# A nanobody against the UPF0102 protein J6V19_01925

The surface covered on J6V19_01925, a UPF0102 protein from Rikenellaceae, spanned part of a helix, several strands and their neighbouring loops, mixing aromatic side chains with charged ones. The binder was a 118-residue nanobody. All structures and binding effects described here were computed, not measured.

Target sequence: MFDVTSIDVGSRGEDIAMEWLREQGYYIVERNWRIGHYEIDIIAQHFDTLHFVEVKTRKLGGWQSPYDSIDSRKIAALRRGALAYRNIHHTPFEIQFDLIAIVIDDHGNYTLEYTERII

Starting nanobody: QVQLVESGGGLVQAGGSLRLSCAASGSTFSIYSMGWYRQAPGKQRDFLAVILNDGSTYYADSVKGRFTISRDNAKNTAYLQMNSLKVEDTAVYYCAAKYRGLGGKIYWGQGTQVTVSS

Structure prediction before any mutation:
């Protein structure tokens, strides 16, 4: 049975999320945007909104929920990342924080759940 | 609810220009952000440009410098000026409108065909 490594799973998940967003009409502005301690997996523009998208990926049958890592410290980091982004780019867009949760099985099949406005 | 009708598509030679129009009705035009998209055969629908209700614009890198989005709120119309057209610009072009703010619904036009011949 073919297995996907933890690195491959995470990178595969981000590729899946990016392509899914493109299919929904989103324009990918940045991937893995980093400044200081802040990292945003995908920044996507859609009309008047800039979507800061966190991608969480796990293997099917795992114990972890894709939502387990969204706590108050992560929320504070996301908000500070958004402020930093605005200072650098002076964007006129509304900023929204979203989650894409992906579960991948041993055969590479996946499910995807998009949750808007997680904060 | 806003209804959108695109016009101005057609056949044009490579290097040429076209201006697309998107006429809106049924709602207050000025509260919408207006966007242009296109879909070539066998491809996903691609973002081209958006103009916000305050007049701010944003373009996909692939069309920056060649395409210009604009709006005339008095005429309830958005425009896409397309210059220096290439064969790869051949597609169905769609106008879209989004009610401003988070979670606003998106309305789509029927599309207009643009064909660029060499």
């Amino acid at each position: 049975m073919f297995d996907v490594t933890s690195i491959d799973v995470g990178s595969r998940g981000e590729d899946i999320a990016m392509e899914w967003l493109r299919e929904q009409g989103y324009y990918i502005v940045e991937r893995n945007w980093r400044i200081g301690h802040y990292e945003i997996d995908i920044i996507a523009q859609h009309f008047d909104t800039l979507h800061f998208v966190e991608v969480k990926t796990r293997k099917l049958g795992g114990w972890q929920s894709p939502y387990d890592s969204i706590d108050s410290r992560k929320i504070a980091a996301l908000r500070r990342g958004a402020l930093a982004y605005r200072n650098i780019h002076h964007t006129p867009f509304e900023i929204q924080f979203d989650l894409i949760a992906i579960v991948i099985d041993d055969h590479g099949n996946y499910t995807l759940e998009y949750t808007e406005r997680i904060i | 609810q806003v209804q959108l009708v695109e016009s101005g598509g057609g056949l044009v030679q490579a290097g040429g220009s076209l201006r697309l129009s998107c006429a809106a009705s049924g709602s207050t035009f000025s509260i919408y952000s207006m966007g242009w998209y296109r879909q070539a055969p066998g491809k996903q629908r691609d973002f081209l440009a958006v103009i916000l209700n305050d007049g701010s614009t944003y373009y996909a890198d692939s069309v920056k410098g060649r395409f210009t989005i604009s709006r005339d709120n008095a005429k309830n119309t958005a425009y896409l000026q397309m210059n220096s057209l290439k064969v790869e610009d051949t597609a169905v072009y769609y106008c879209a409108a989004k009610y401003r703010g988070l979670g606003g619904k998106i309305y789509w036009g029927q599309g207009t065909q643009v064909t660029v011949s060499s």

Residues are numbered sequentially along each chain, without an antibody numbering scheme. Replacements were always made in the nanobody, and each candidate was compared with the parent, the best design up to that point.

## 1. L102A+I106L

In CDR3, Leu102 lay against target Thr49, Gln96 and Arg117, and Ile106 against target Phe47. The candidate was a poorer predicted binder. Leu106 still reached that ring, but Ala102 had no stable partner, and the backbone hydrogen bond from binder Gly101 to target Asp48 disappeared. The loop may have loosened.

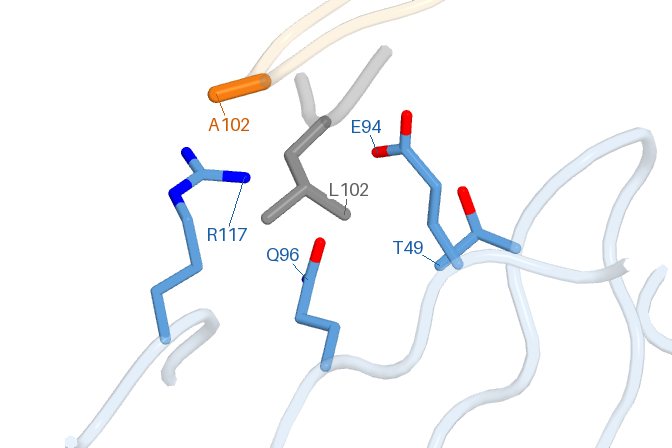
L102A near target Thr49, Gln96 and Arg117, with the old side chain gray, the new one orange and target residues blue. Here and below, any dashes link polar atoms that lie close in one sampled model; some don't hold up in repeat predictions, and the text doesn't count them.

## 2. S33W+A97I

Ser33 in CDR1 grazed target Phe47 and Asp48, while Ala97 in CDR3 grazed only the former. Predicted affinity decreased sharply. No reliable pose emerged, perhaps because the larger side chains lacked room.

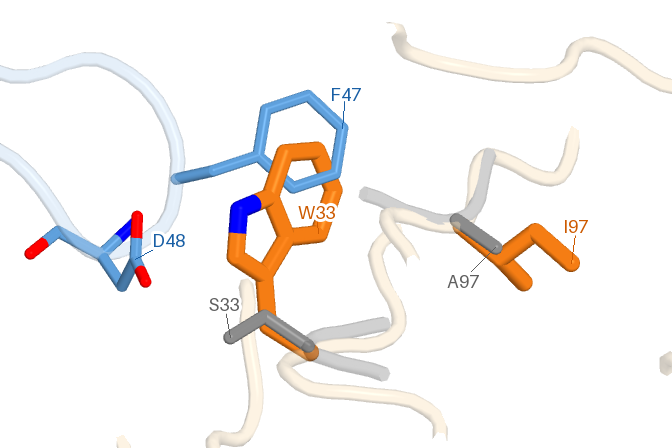
S33W+A97I overlaid on the parent's pose, near target Phe47 and Asp48.

## 3. G35H+Y58D+K98I

Gly35 skimmed target Phe47; Lys98 rested on it and formed a salt bridge with target Asp48. Tyr58 in CDR2 covered target Tyr27, Gln45 and Phe93. The modelled interface deteriorated severely, leaving the binder's placement uncertain. Crowding, a charge among aromatic rings and removal of the lysine were all plausible causes.

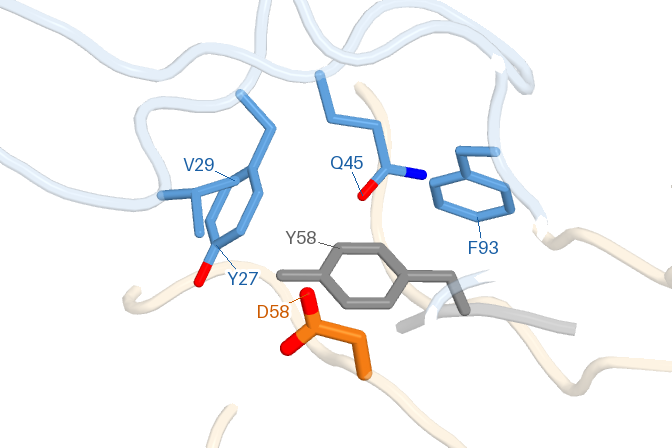
Y58D beside target Tyr27, Val29, Gln45 and Phe93.

## 4. R100K+G103L

Two CDR3 residues with marginal contacts were changed: Arg100 near target Asp48 and Gly103 near target Arg117. The result was inferior by the score. Lys100 kept its light touch and Leu103 found no lasting partner, differences too small to explain the decline.

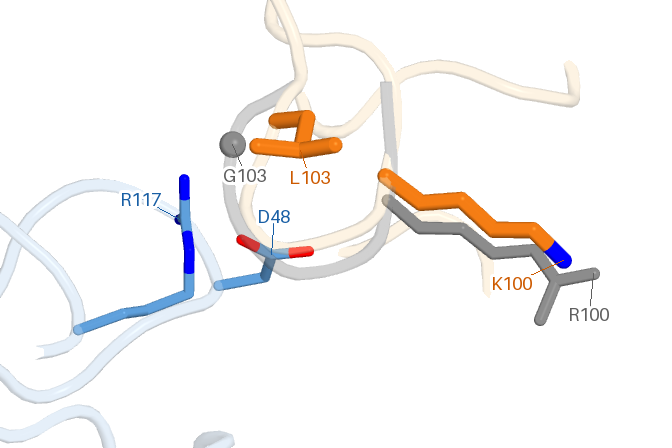
R100K+G103L near target Asp48 and Arg117.

## 5. Y58D+I106L

Tyr58 had lain across target Tyr27, Gln45 and Phe93, and Ile106 on target Phe47. This candidate was a much poorer predicted binder, with no dependable pose. Since candidate 1 had stayed docked with Leu106, suspicion fell on Asp58, whose carboxylate would be costly to bury against aromatic rings.

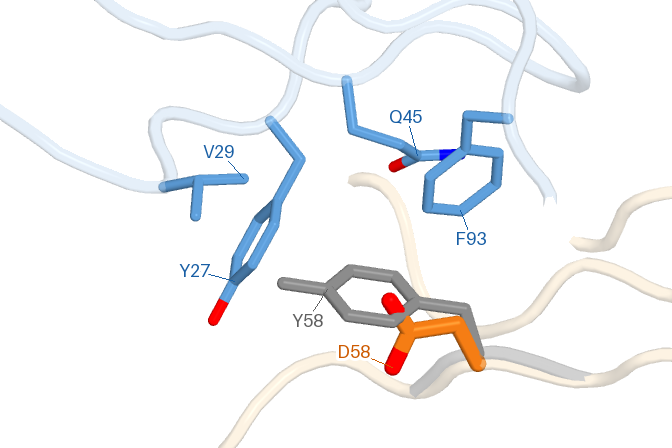
Y58D overlaid on the parent's pose, near target Tyr27, Gln45 and Phe93.

## 6. G35A+L52R

Gly35 bordered target Phe47, and Leu52 in CDR2 sat against target Asp48, Pro92 and Phe93. Predicted affinity decreased. Yet Ala35 pressed on target Phe47, while Arg52 kept two partners and hydrogen-bonded to the backbone of target Pro92. Binder Ser33 gained a hydrogen bond to target Asp48, although Leu102 left target Thr49. The new bonds may not have repaid the cost of shedding water.

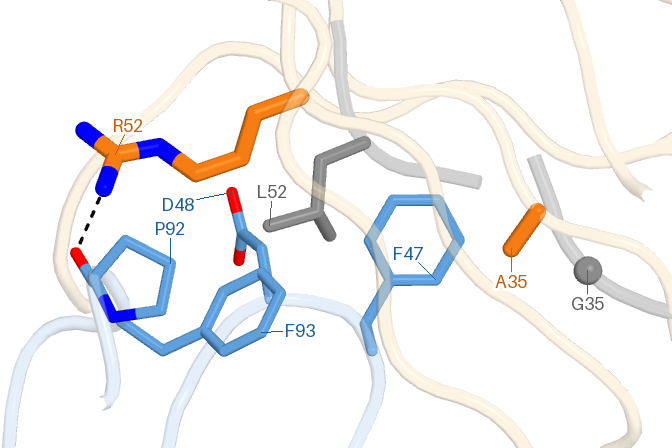
G35A+L52R among target Phe47, Asp48, Pro92 and Phe93.

## 7. Y58N+G103Y

Tyr58 contacted target Tyr27, Gln45 and Phe93, whereas Gly103 only brushed target Arg117. Predicted affinity was essentially unchanged, and the parent was retained. Asn58 hydrogen-bonded to target Gln45 and stayed on Phe93, while Tyr103 took over target Arg117 from Leu102. Gains and losses probably cancelled.

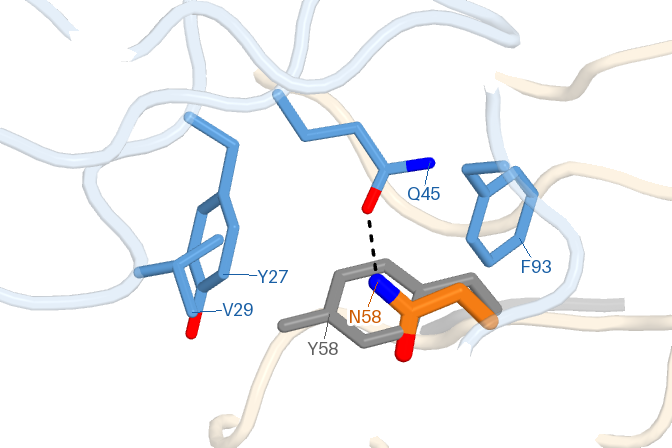
Y58N beside target Tyr27, Val29, Gln45 and Phe93.

## 8. L52N+G101K

Leu52 met target Asp48, Pro92 and Phe93, and Gly101 made a backbone hydrogen bond to the same aspartate. The candidate was far inferior by the score and could not be placed reliably. Asparagine may have suited the largely nonpolar patch poorly, or lysine may have disfavoured a loop shape open to glycine.

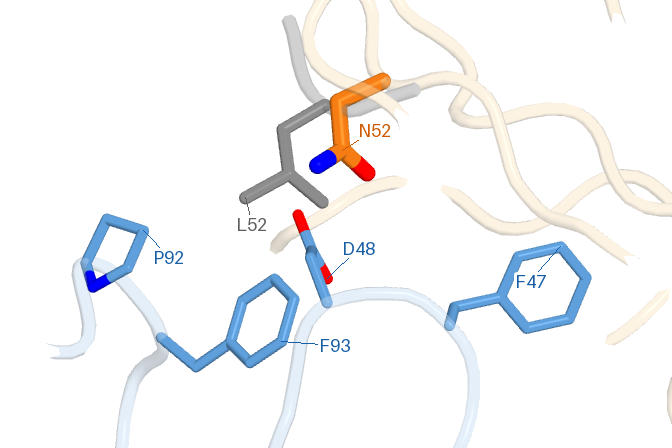
L52N near target Phe47, Asp48, Pro92 and Phe93.

## 9. L52F+K98Y

Aromatic rings replaced Leu52, which touched target Asp48, Pro92 and Phe93, and Lys98, which touched target Phe47 and paired with Asp48. The modelled interface deteriorated greatly. No trustworthy pose remained, suggesting that at least one ring was too bulky or that the lysine was needed.

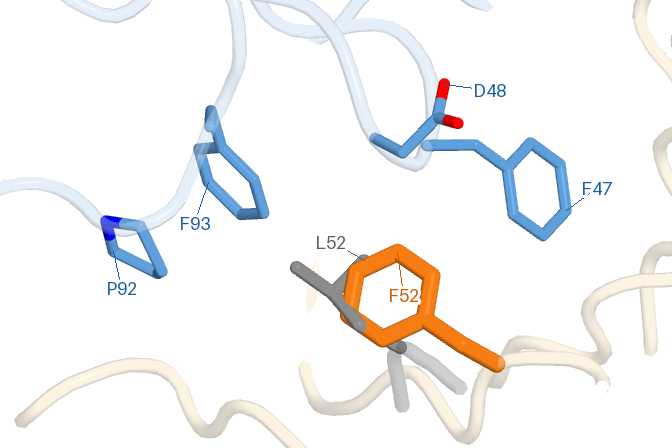
L52F near target Phe47, Asp48, Pro92 and Phe93.

## 10. L52A+R100K

Leu52 rested on target Asp48, Pro92 and Phe93, while Arg100 scarcely reached the aspartate. The candidate was a better predicted binder and became the parent. Ala52 only skimmed target Asp48 and Phe93, and Lys100 target Asp48 and Glu94. Binder Ser33 now lay against and hydrogen-bonded to target Asp48, and Ser56 reached target Phe93. The Lys98 salt bridge, the Gly101 hydrogen bond and Leu102's contact with target Thr49 were lost. A smaller residue at 52 may have let its neighbours settle closer, though it was not tested alone.

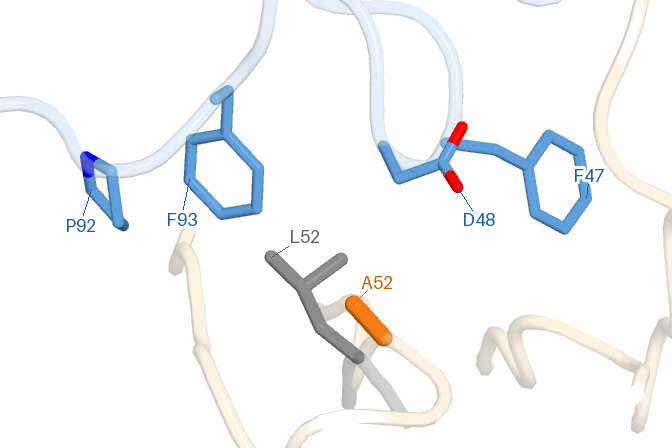
L52A near target Phe47, Asp48, Pro92 and Phe93.

## 11. M34I+S56A

Met34 in CDR1 was in faint contact with target Phe47, and Ser56 in CDR2 lay on target Pro92 and Phe93. Predicted affinity increased, and both replacements were carried forward. Unchanged contacts offered no explanation, although alanine's methyl group plausibly suited the two nonpolar rings better than a hydroxyl.

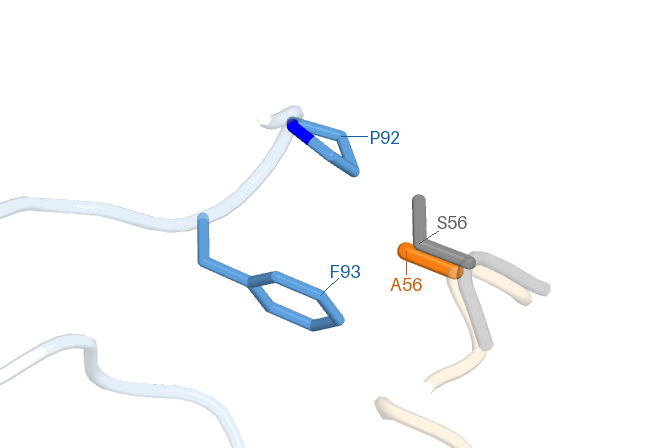
S56A against target Pro92 and Phe93.

## 12. G35F+A96H+I106L

All three original residues surrounded target Phe47, Gly35 loosely and Ala96 and Ile106 more closely. The candidate was far inferior by the score. Its pose was unresolved, probably because two added rings took space that the target's phenylalanine needed.

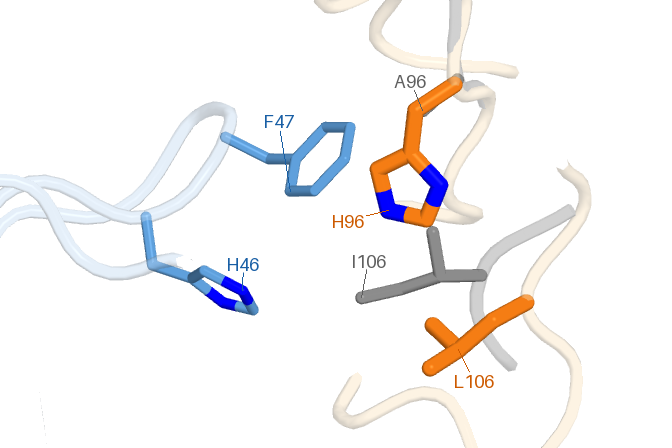
A96H+I106L overlaid on the parent's pose, near target His46 and Phe47.

## 13. A56G+Y58L

Ala56 touched target Pro92 and Phe93; Tyr58 now covered target Tyr27, Val29, Gln45 and Phe93. The modelled interface deteriorated. Gly56 hardly reached its partners, Leu58 lost only target Val29, and framework Tyr37 drew away from target Gly25. The missing methyl group at 56 was a possible cause.

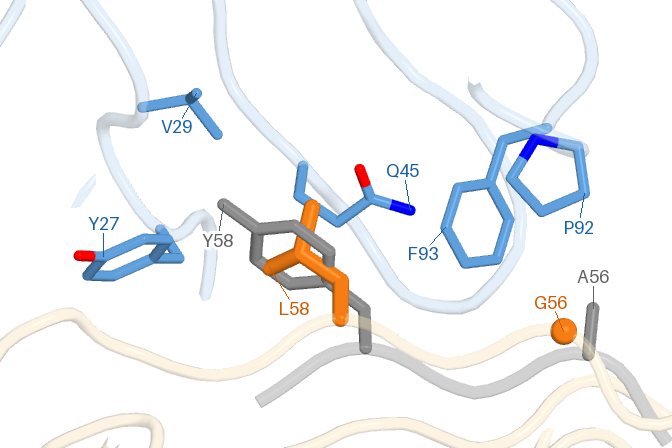
A56G+Y58L near target Tyr27, Val29, Gln45, Pro92 and Phe93.

## 14. S33Q+V50K

Ser33 and CDR2's Val50 both lay against target Phe47, with the serine also hydrogen-bonded to target Asp48. Predicted affinity decreased steeply, and no convincing pose was found. Both new side chains were longer, and lysine would probably have buried a charge beside the ring.

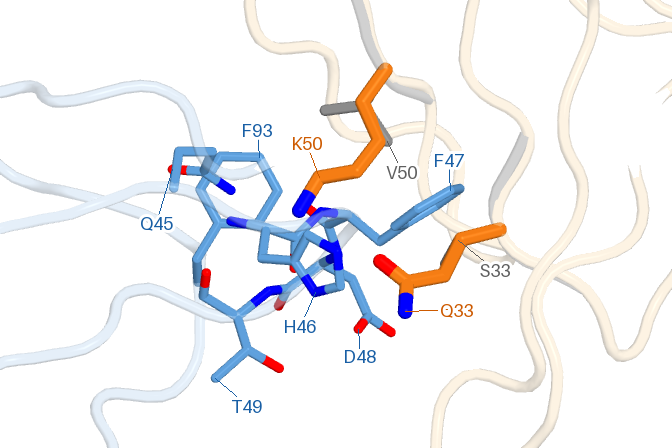
S33Q+V50K overlaid on the parent's pose, near target Gln45, Phe47 and Asp48.

## 15. S33H+V50I+T57Y

Ser33 contacted target Phe47 and Asp48, Val50 shared that phenylalanine, and Thr57 grazed target Phe93. This was a far poorer predicted binder, without a reliable placement. Every enlargement of Ser33 had now coincided with a lost pose, suggesting tight space, though other replacements always accompanied it.

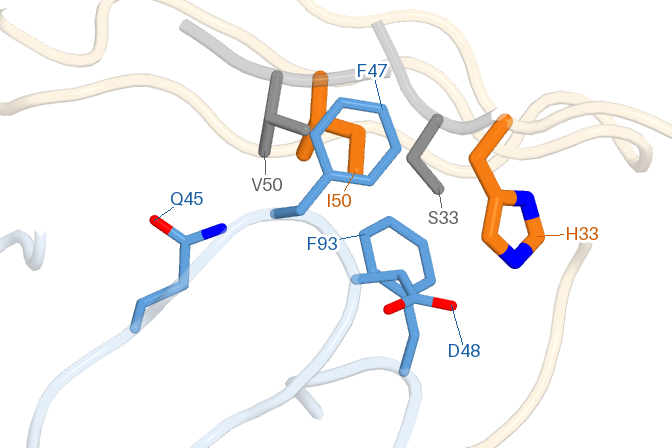
S33H+V50I near target Gln45, Phe47, Asp48 and Phe93.

## 16. G35P+K100R+I106V

Gly35 lightly touched target Phe47, Ile106 rested on it, and Lys100 by now lay against target Asp48. The candidate was inferior by the score. Pro35 and Val106 both met the ring, but Arg100 held no stable contact. Binder Ser33 lost its hydrogen bond to target Asp48, and Lys98 its contact with target His46. Proline may have distorted the strand near Ser33.

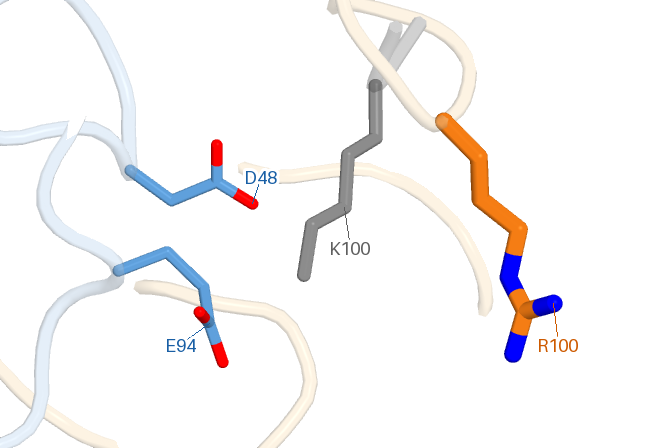
K100R near target Asp48 and Glu94.

## 17. A52T+K100L

Ala52 just reached target Asp48 and Phe93, and Lys100 leaned on the aspartate. Predicted affinity decreased markedly. Nevertheless, Thr52 pressed on both partners and Leu100 stayed on target Asp48; binder Tyr37 gained target Phe47 while Lys98 lost target His46. Crowding at 52, or losing a positive charge beside the carboxylate, could have been responsible.

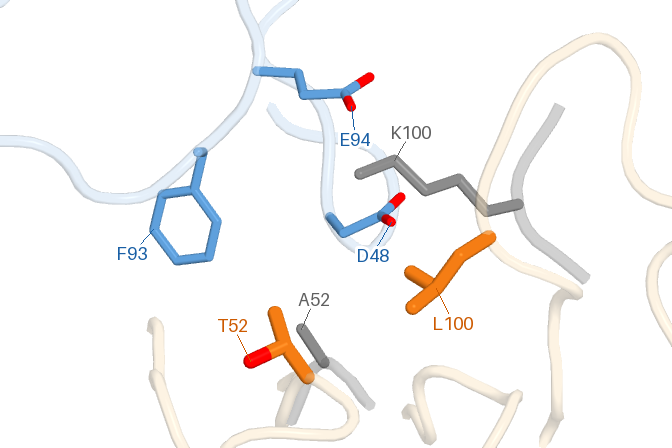
A52T+K100L near target Asp48, Phe93 and Glu94.

## 18. I31T+Y58L+L102S

Ile31 in CDR1 had no stable partner, Tyr58 covered target Tyr27, Val29, Gln45 and Phe93, and Leu102 retained only target Arg117. The modelled interface improved, and all three replacements were kept. Thr31 remained unengaged, Leu58 held all but target Val29, and Ser102 brushed target Gln96, Glu116 and Arg117. Polar residues may have suited the peripheral positions 31 and 102. Leucine's acceptability at 58 also pointed toward Gly56 as the liability in candidate 13.

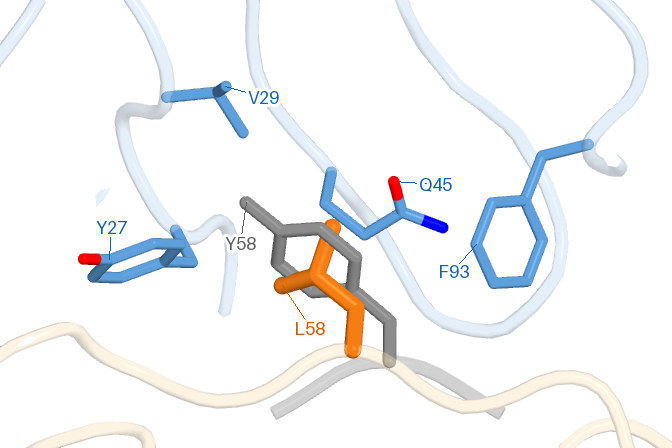
Y58L beside target Tyr27, Val29, Gln45 and Phe93.

## What the target asked of a binder

Candidate 18 was the best design overall, a far better predicted binder than the starting nanobody, with a confidently modelled interface. It carried I31T+M34I+L52A+S56A+Y58L+R100K+L102S.

Final sequence: QVQLVESGGGLVQAGGSLRLSCAASGSTFSTYSIGWYRQAPGKQRDFLAVIANDGATLYADSVKGRFTISRDNAKNTAYLQMNSLKVEDTAVYYCAAKYKGSGGKIYWGQGTQVTVSS

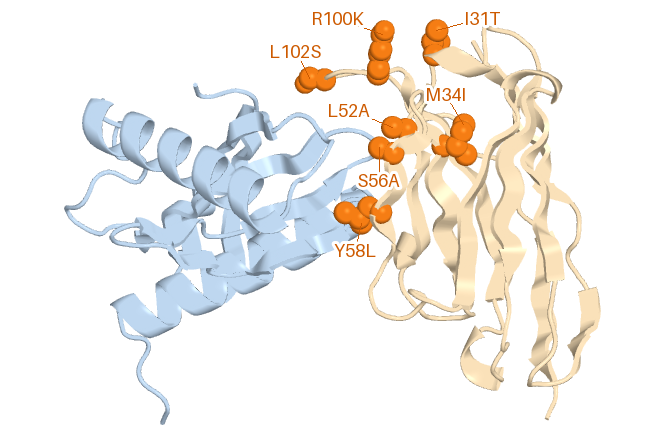
The final complex, with the target pale blue, the binder pale orange and side chains differing from the start as orange spheres.

The predictions favoured enclosing target Phe47 with compact Ser33, Val50 and Ala96, together with Lys98 and Ile106, while leaving glycine at 35. Target Pro92 and Phe93 suited alanine at 56, and the patch of target Tyr27, Gln45 and Phe93 accepted leucine or tyrosine at 58. Near target Asp48, the favoured pairing was Ala52 with Lys100, and no salt bridge was required.

The framework, never varied, supplied further support. Binder Phe47 and Ala60 lay on target Tyr27, while Tyr37, Gln44 and Asp61 hydrogen-bonded to target Gly25, Glu19 and Tyr27, respectively.

Because replacements always came in groups, individual preferences remained inferences. Overall, the predictions favoured avoiding added bulk around target Phe47, aspartate at binder position 58, glycine at 56, and the loss of lysine at 98 or 100.